# Side-chain swaps in a nanobody against a STAS-like domain

How can one binder cover nonpolar side chains while satisfying the polar groups beside them? That was the problem posed by a STAS-like domain-containing protein from Burkholderiales, where the site combined a hydrophobic helix face with exposed backbone and charged residues. Nothing was assayed: all structures and effects on binding were model predictions.

Target sequence: MKKLSVATEFSEFPAGRVPDDGPNSGERFREEKLLPLLNGSGDRIEINLDETMGYGSSFLEEAFAGLLRNNGKTERELRDRLVFVDSRIIYELMIWDYIAEEQARAR

Starting nanobody: QVQLQESGGGLVQPGGSLRLSCAASGSISRINIVGWYRQAPGKQREPVAISASASLTSYAEPVKGRFTISRDNAQNKVYLQMNSLKPEDTAVYYCWLDIEGLPRLSWGQGTQVTVSS

A model of the two together, with the target as the first chain:
């Protein structure tokens, strides 16, 4: 299983939707960290959400629902591939809600 | 711009209660996620309570059952009710807000809570 820590491999302060919002945006995280792992192999990916100072809602929405909008992923594929570590619990729930909402719009 | 002001900290005996407030002012469109973090001397800042909605609220294990986060969206205020306080709760407490349309999370300056006999 491949592993990705947001805090140590991207930023302790993830925030913003697109690069114009700042250096730690959801689009940048998606394109630079998530997609290479998703496209590189069929392995499951553990995403560790702990150790950050929190997450912005637009960061989470762009990083994860953006995979459906911009990169052709589906909710089923993401549920098969992604495993979250989230001691705060709330961020993983928000991520899956965003993915489900975007999957519904794709119809 | 948004400015945050925490209040309600102070010195309290073990077993006591405090209610922290965080007032947000400025150009506020919508508050999405609200939270409280704390930092004890010599330690890293740690989460205490985080709420995205009435049904999506999470508490750090040491404070479960003792602390309650709440908010008043009409007044742009966030609260932390702290009951059964322990010396281990001594820290500077920070509120933070995720406000729709802003590129970064908004943080307050912190309020000191000291639990000591």
């Amino acid at each position: 299983m491949k592993k990705l820590s947001v805090a140590t491999e991207f930023s302790e302060f993830p925030a913003g939707r697109v690069p114009d919002d700042g250096p730690n945006s959801g689009e940048r995280f998606r394109e630079e960290k998530l997609l290479p792992l998703l496209n590189g192999s069929g392995d499951r990916i553990e995403i560790n959400l702990d150790e950050t100072m929190g997450y912005g809602s637009s960061f989470l929405e762009e990083a994860f629902a953006g995979l459906l909008r911009n990169n052709g992923k589906t909710e089923r594929e993401l549920r098969d591939r992604l495993v979250f570590v989230d001691s705060r619990i709330i961020y993983e729930l928000m991520i899956w809600d965003y993915i489900a909402e975007e999957q519904a719009r794709a119809r | 711009q948004v400015q945050l002001q925490e209040s309600g900290g102070g010195l309290v005996q073990p077993g006591g209660s405090l209610r922290l407030s965080c007032a947000a002012s400025g150009s506020i469109s919508r508050i999405n996620i609200v939270g409280w973090y704390r930092q004890a001397p010599g330690k890293q800042r740690e989460p205490v309570a985080i709420s995205a909605s009435a049904s999506l609220t999470s508490y750090a294990e040491p404070v479960k059952g003792r602390f309650t986060i709440s908010r008043d969206n009409a007044q742009n205020k966030v609260y932390l009710q702290m009951n059964s306080l322990k010396p281990e709760d001594t820290a500077v407490y920070y509120c933070w807000l995720d406000i729709e349309g802003l590129p970064r999370l908004s943080w307050g300056q912190g309020t000191q809570v000291t639990v000591s006999s």

Each design was compared with the parent, meaning the best design up to that point. All swaps were in the binder.

## p.Leu105Ile

Leu105, in CDR3, lay against target Tyr55. With isoleucine there, the design ranked about the same, and the parent was retained. Ile105 met target Gly56 instead, binder Trp96 took up Tyr55, and binder Pro47 lost target Arg88. These exchanges may have roughly cancelled.

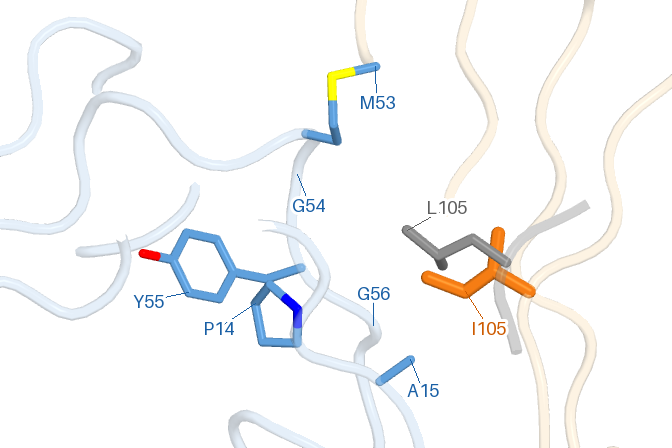
p.Leu105Ile, with the old side chain in gray, the new in orange, and target residues including Tyr55 and Gly56 in blue. The close-ups each come from a single predicted structure, whose polar contacts are dashed; some don't hold up in repeat predictions, and the text doesn't count them.

## p.Ala52Arg and p.Asp98His

Ala52 in CDR2 touched target Ile90 and Met94, while Asp98 in CDR3 rested against target Gly56 and hydrogen-bonded to the backbone and side chain of target Ser57. The double swap was predicted to bind far worse. No reliable pose emerged. Crowding by arginine or loss of aspartate's hydrogen bonds could each have been responsible.

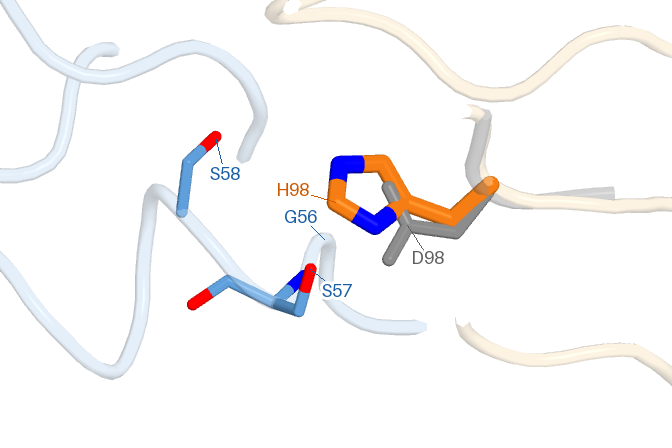
p.Asp98His overlaid on the parent's pose, near target Gly56, Ser57 and Ser58.

## p.Leu56Val

Leu56 in CDR2 covered target Ile90 and Leu93. The modelled interaction got weaker with valine. The binder's placement was uncertain, but the shorter side chain may have fallen short of this hydrophobic patch.

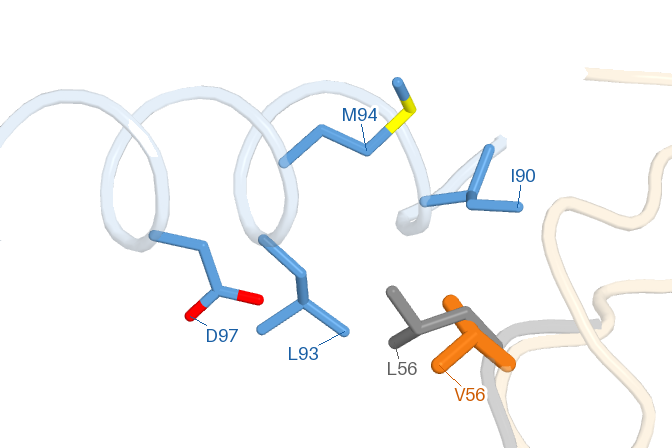
p.Leu56Val overlaid on the parent's pose, beside target Ile90 and Leu93.

## p.Ile33Tyr

In CDR1, Ile33 contacted target Ser57 and Met94. Tyrosine was predicted to destabilize the complex greatly. The geometry could not be trusted, although a large ring with a polar tip plausibly overfilled the space.

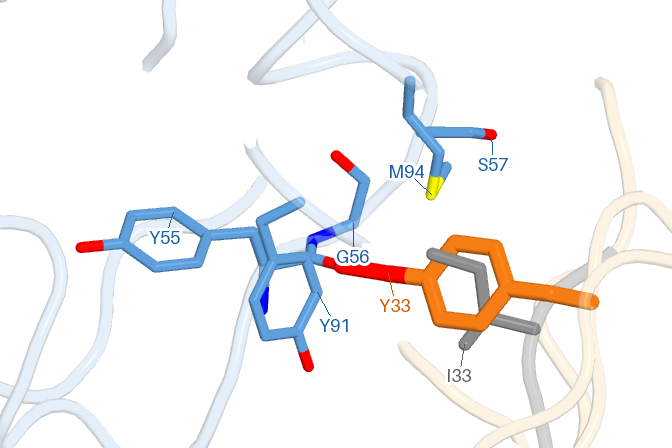
p.Ile33Tyr with target Ser57, Tyr91 and Met94.

## p.Glu100Leu

Glu100 in CDR3 had no consistent partner on the target. Changing it to leucine was expected to reduce affinity. The binding mode was unresolved, and contacts did not explain the loss.

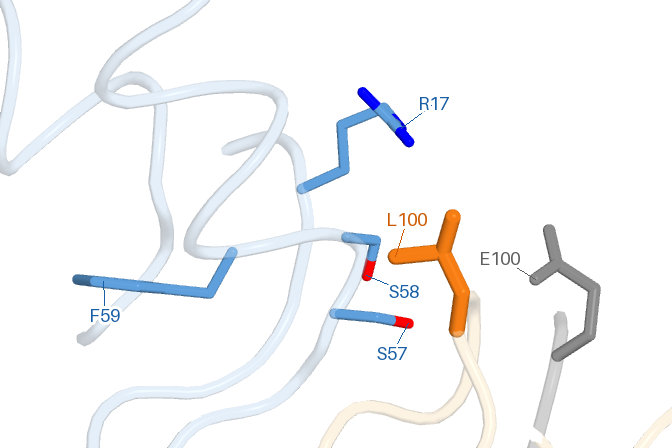
p.Glu100Leu placed on the parent's pose, with target Arg17, Ser58 and Phe59.

## p.Leu56Pro and p.Ser58Thr

Within CDR2, Leu56 leaned on target Ile90 and Leu93, and Ser58 hydrogen-bonded to the backbone of target Arg88. This design ranked far worse. It gave no dependable structure. Proline may have distorted the loop, or threonine's extra methyl may have obstructed a close approach.

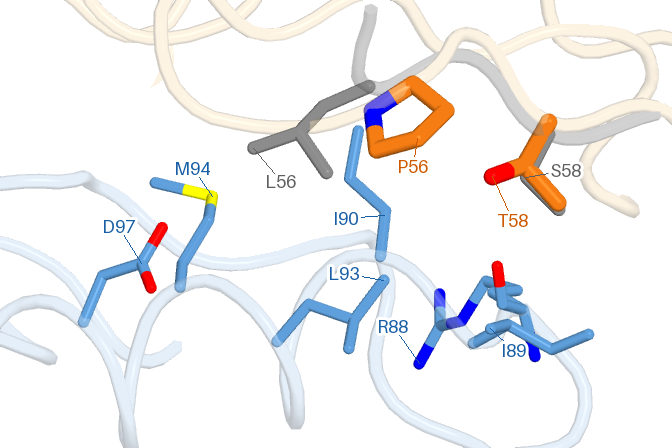
p.Leu56Pro and p.Ser58Thr on the parent's pose, near target Arg88, Ile90 and Leu93.

## p.Ile50Met and p.Ser51Lys

Ile50 in CDR2 sat against target Arg88, Ile90 and Tyr91, while its neighbor Ser51 only grazed Ile90. Together, the swaps were predicted to bind worse. The model could not place the binder with confidence. A poorer fit by flexible methionine and the added lysine charge were both possible causes.

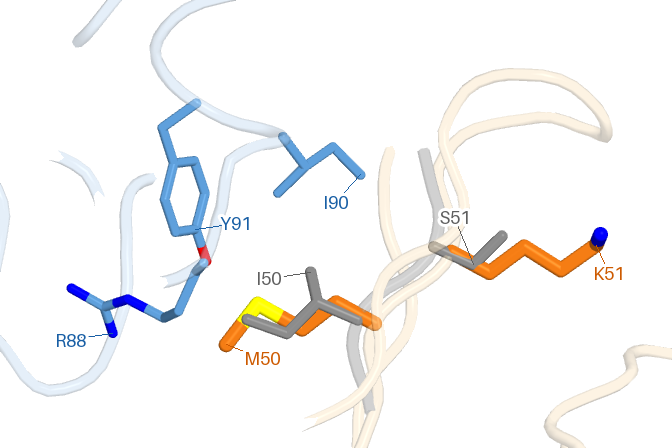
p.Ile50Met and p.Ser51Lys on the parent's pose, with target Arg88, Ile90 and Tyr91.

## p.Arg104Leu and p.Leu105Glu

In CDR3, Arg104 brushed target Ala15 and Pro23, and Leu105 contacted target Tyr55. The modelled interaction got stronger, and this design replaced the starting nanobody as parent.

The pose shifted. Leu104 settled against target Asp21, while Glu105 met target Gly56 and hydrogen-bonded to its backbone. Target Arg88 now packed against binder Ser58 instead of Pro47 and Ile50, and binder Ile33 lost target Ser57. Either swap might have driven the gain.

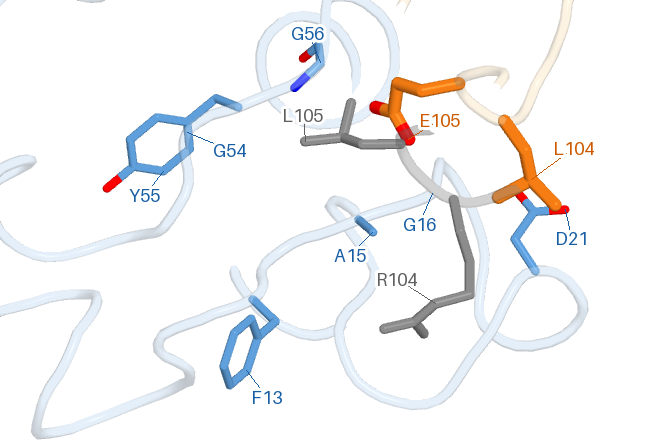
p.Arg104Leu and p.Leu105Glu with target Ala15, Asp21, Tyr55 and Gly56.

## p.Arg30Ser and p.Glu105Leu

Arg30 in CDR1 made no lasting contact, whereas Glu105 in CDR3 held the backbone of target Gly56. The pair of swaps was predicted to destabilize the complex. Neither new residue engaged the target steadily, although binder Ile50 regained target Arg88. Losing glutamate's contacts seemed the simpler explanation, but the CDR1 swap could have contributed.

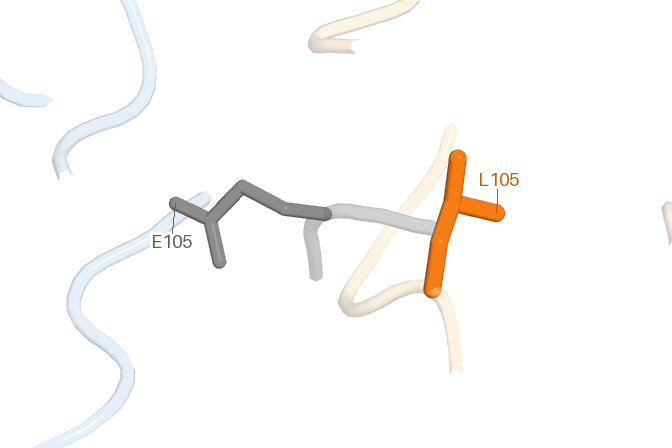
p.Glu105Leu with the parent overlaid on the new pose and no target residue near enough to draw.

## p.Val34Ala

Val34 in CDR1 had no steady contact with the target. The alanine design was predicted to bind far better and became the parent.

Ala34 also lacked a target partner, but binder Ile33 gained target Gly56, and binder Ser58 gained target Ile90. Binder Glu105 lost its hydrogen bond to Gly56. The benefit was probably indirect, with a smaller side chain letting the binding surface settle differently.

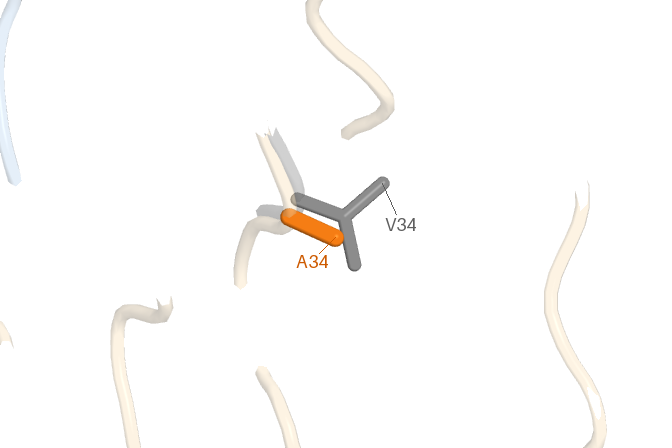
p.Val34Ala, with no target residue close enough to show.

## p.Leu102Phe

Leu102 in CDR3 only skimmed target Ser58. Phenylalanine left the predicted affinity essentially unchanged and was not carried forward. The ring made the same marginal contact, probably burying little extra surface, though binder Pro103 picked up target Asp21.

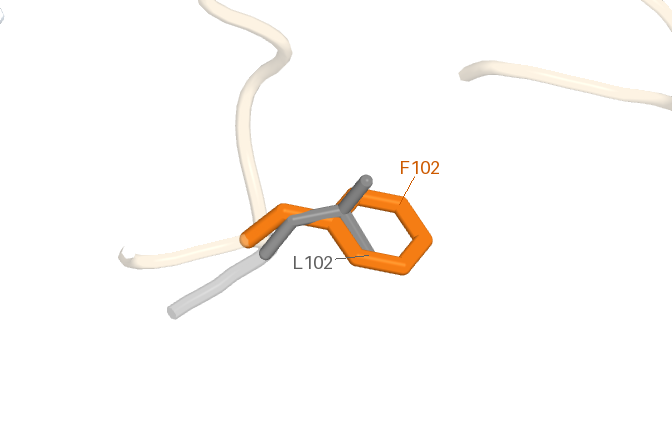
p.Leu102Phe, with no target residue within drawing range.

## p.Leu56Met and p.Ser58Gln

In the parent's CDR2, Leu56 touched target Ile90 and Leu93, and Ser58 touched target Arg88 and Ile90. These swaps were expected to reduce affinity sharply. No convincing arrangement was found. One or both longer side chains may have disrupted the close fit along the helix.

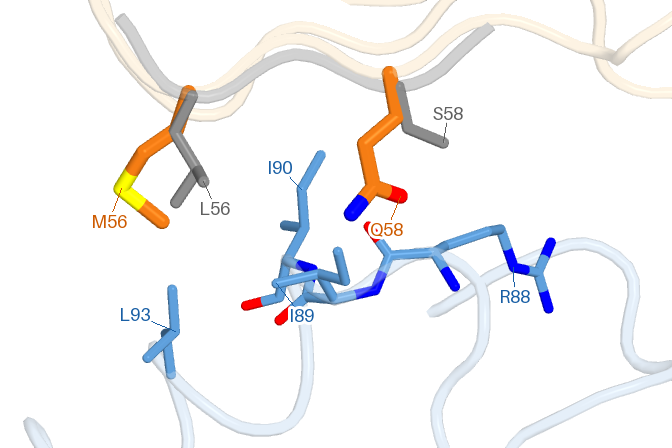
p.Leu56Met and p.Ser58Gln on the parent's pose, beside target Arg88, Ile90 and Leu93.

## p.Asn32His and p.Ile33Arg

Asn32 in CDR1 hydrogen-bonded to target Ser57, and the adjacent Ile33 lay against target Gly56 and Met94. The modelled interaction became much weaker. The pose remained uncertain. Like tyrosine earlier, arginine may have been too large and polar for position 33, but histidine's share could not be separated.

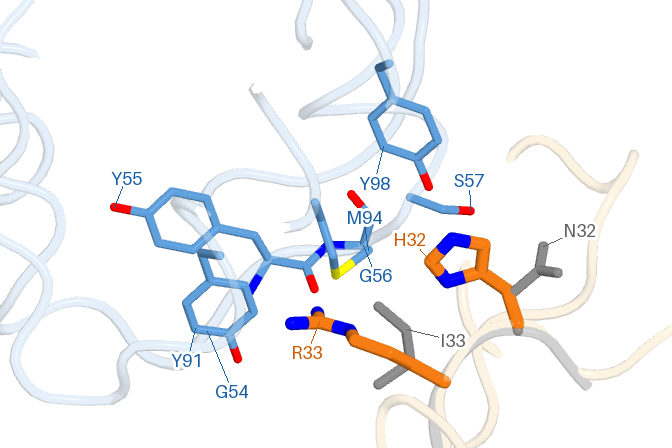
p.Asn32His and p.Ile33Arg on the parent's pose, near target Gly56, Ser57 and Met94.

## p.Asn32Ile and p.Thr57Ile

Binder Asn32 still held its hydrogen bond to target Ser57, while Thr57 in CDR2 scarcely reached target Ile90. The two isoleucines were expected to enhance affinity, and both were kept in the new parent.

Binder Ile32 packed against target Ser57 in place of the hydrogen bond, and binder Ile57 stayed at the margin of Ile90. Nonpolar packing may have avoided the cost of stripping water from asparagine, although neither swap was tried alone.

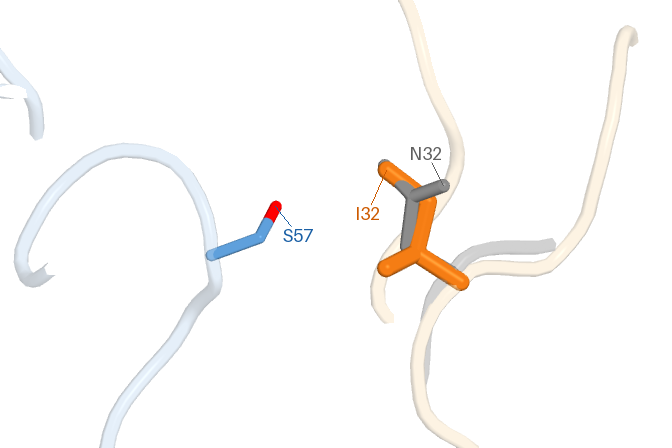
p.Asn32Ile beside target Ser57.

## p.Leu104Arg

Leu104 in CDR3 by now rested on target Ala15. Restoring the original arginine gave a design that ranked far worse. Arg104 lay against target Asp21, but the nearby opposite charge apparently did not repay the lost nonpolar contact and the cost of desolvating arginine. This single swap isolated a preference for leucine in this parent.

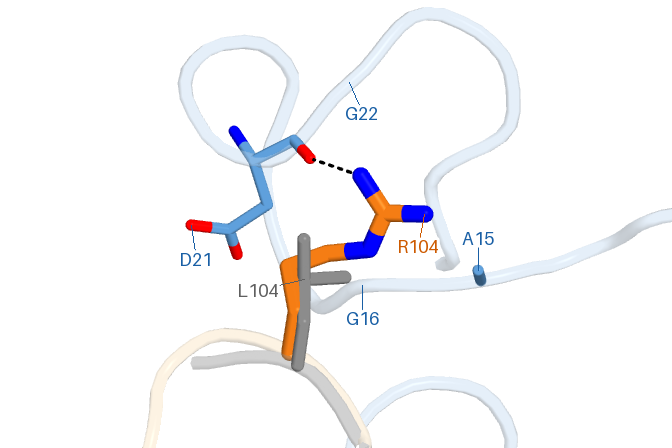
p.Leu104Arg with target Ala15, Gly16 and Asp21.

## p.Ile50Trp

Ile50 in CDR2 was in contact with target Ile90. Tryptophan was predicted to destabilize the complex severely. No trustworthy pose resulted, and the indole was probably too bulky for this position.

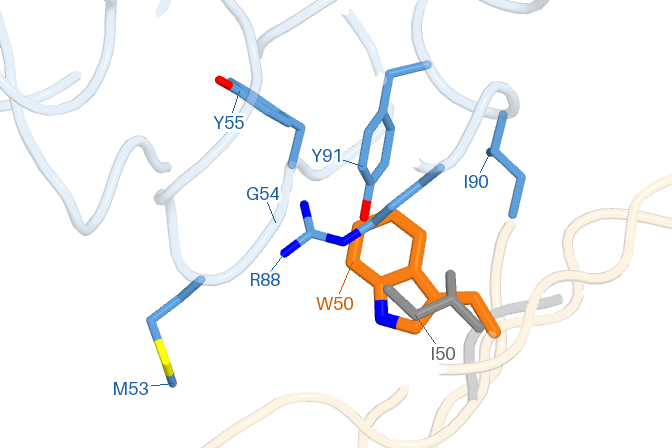
p.Ile50Trp overlaid on the parent's pose, among target Met53, Arg88, Ile90 and Tyr91.

## The resulting nanobody

The best design carried p.Asn32Ile, p.Val34Ala, p.Thr57Ile, p.Arg104Leu and p.Leu105Glu. It ranked far better than the start, and its interface was predicted with confidence.

Final sequence: QVQLQESGGGLVQPGGSLRLSCAASGSISRIIIAGWYRQAPGKQREPVAISASASLISYAEPVKGRFTISRDNAQNKVYLQMNSLKPEDTAVYYCWLDIEGLPLESWGQGTQVTVSS

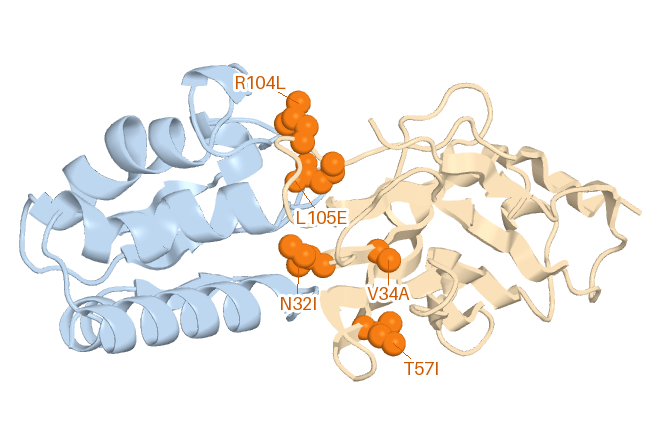
The whole final complex, with the target in pale blue, the binder in pale orange, and side chains that differ from the start as orange spheres.

## What the target asked of a binder

The predictions favored medium-sized aliphatic side chains against the target's hydrophobic helix: binder Ile33 on Met94, Ile50 on Ile90, and Leu56 on Ile90 and Leu93, with the binder's small Ser58 alongside. Framework Tyr37, Arg45 and Trp107 surrounded target Met53, and binder Trp96 covered target Tyr55 and Gly56. Hydrogen bonds joined binder Tyr37 to the Met53 backbone and binder Asp98 to target Ser57.

Around this core, the predictions favored leucine over arginine at binder position 104, and alanine over valine at 34, which had no steady target contact. Binder Ile32, Ile57 and Glu105 were supported only in combinations. The swaps to avoid were large aromatics at 33 or 50, a shorter side chain at 56, and leucine in place of Glu100. Paired swaps also argued, less directly, against adding positive charge facing the helix, enlarging binder Ser58, or replacing Asp98.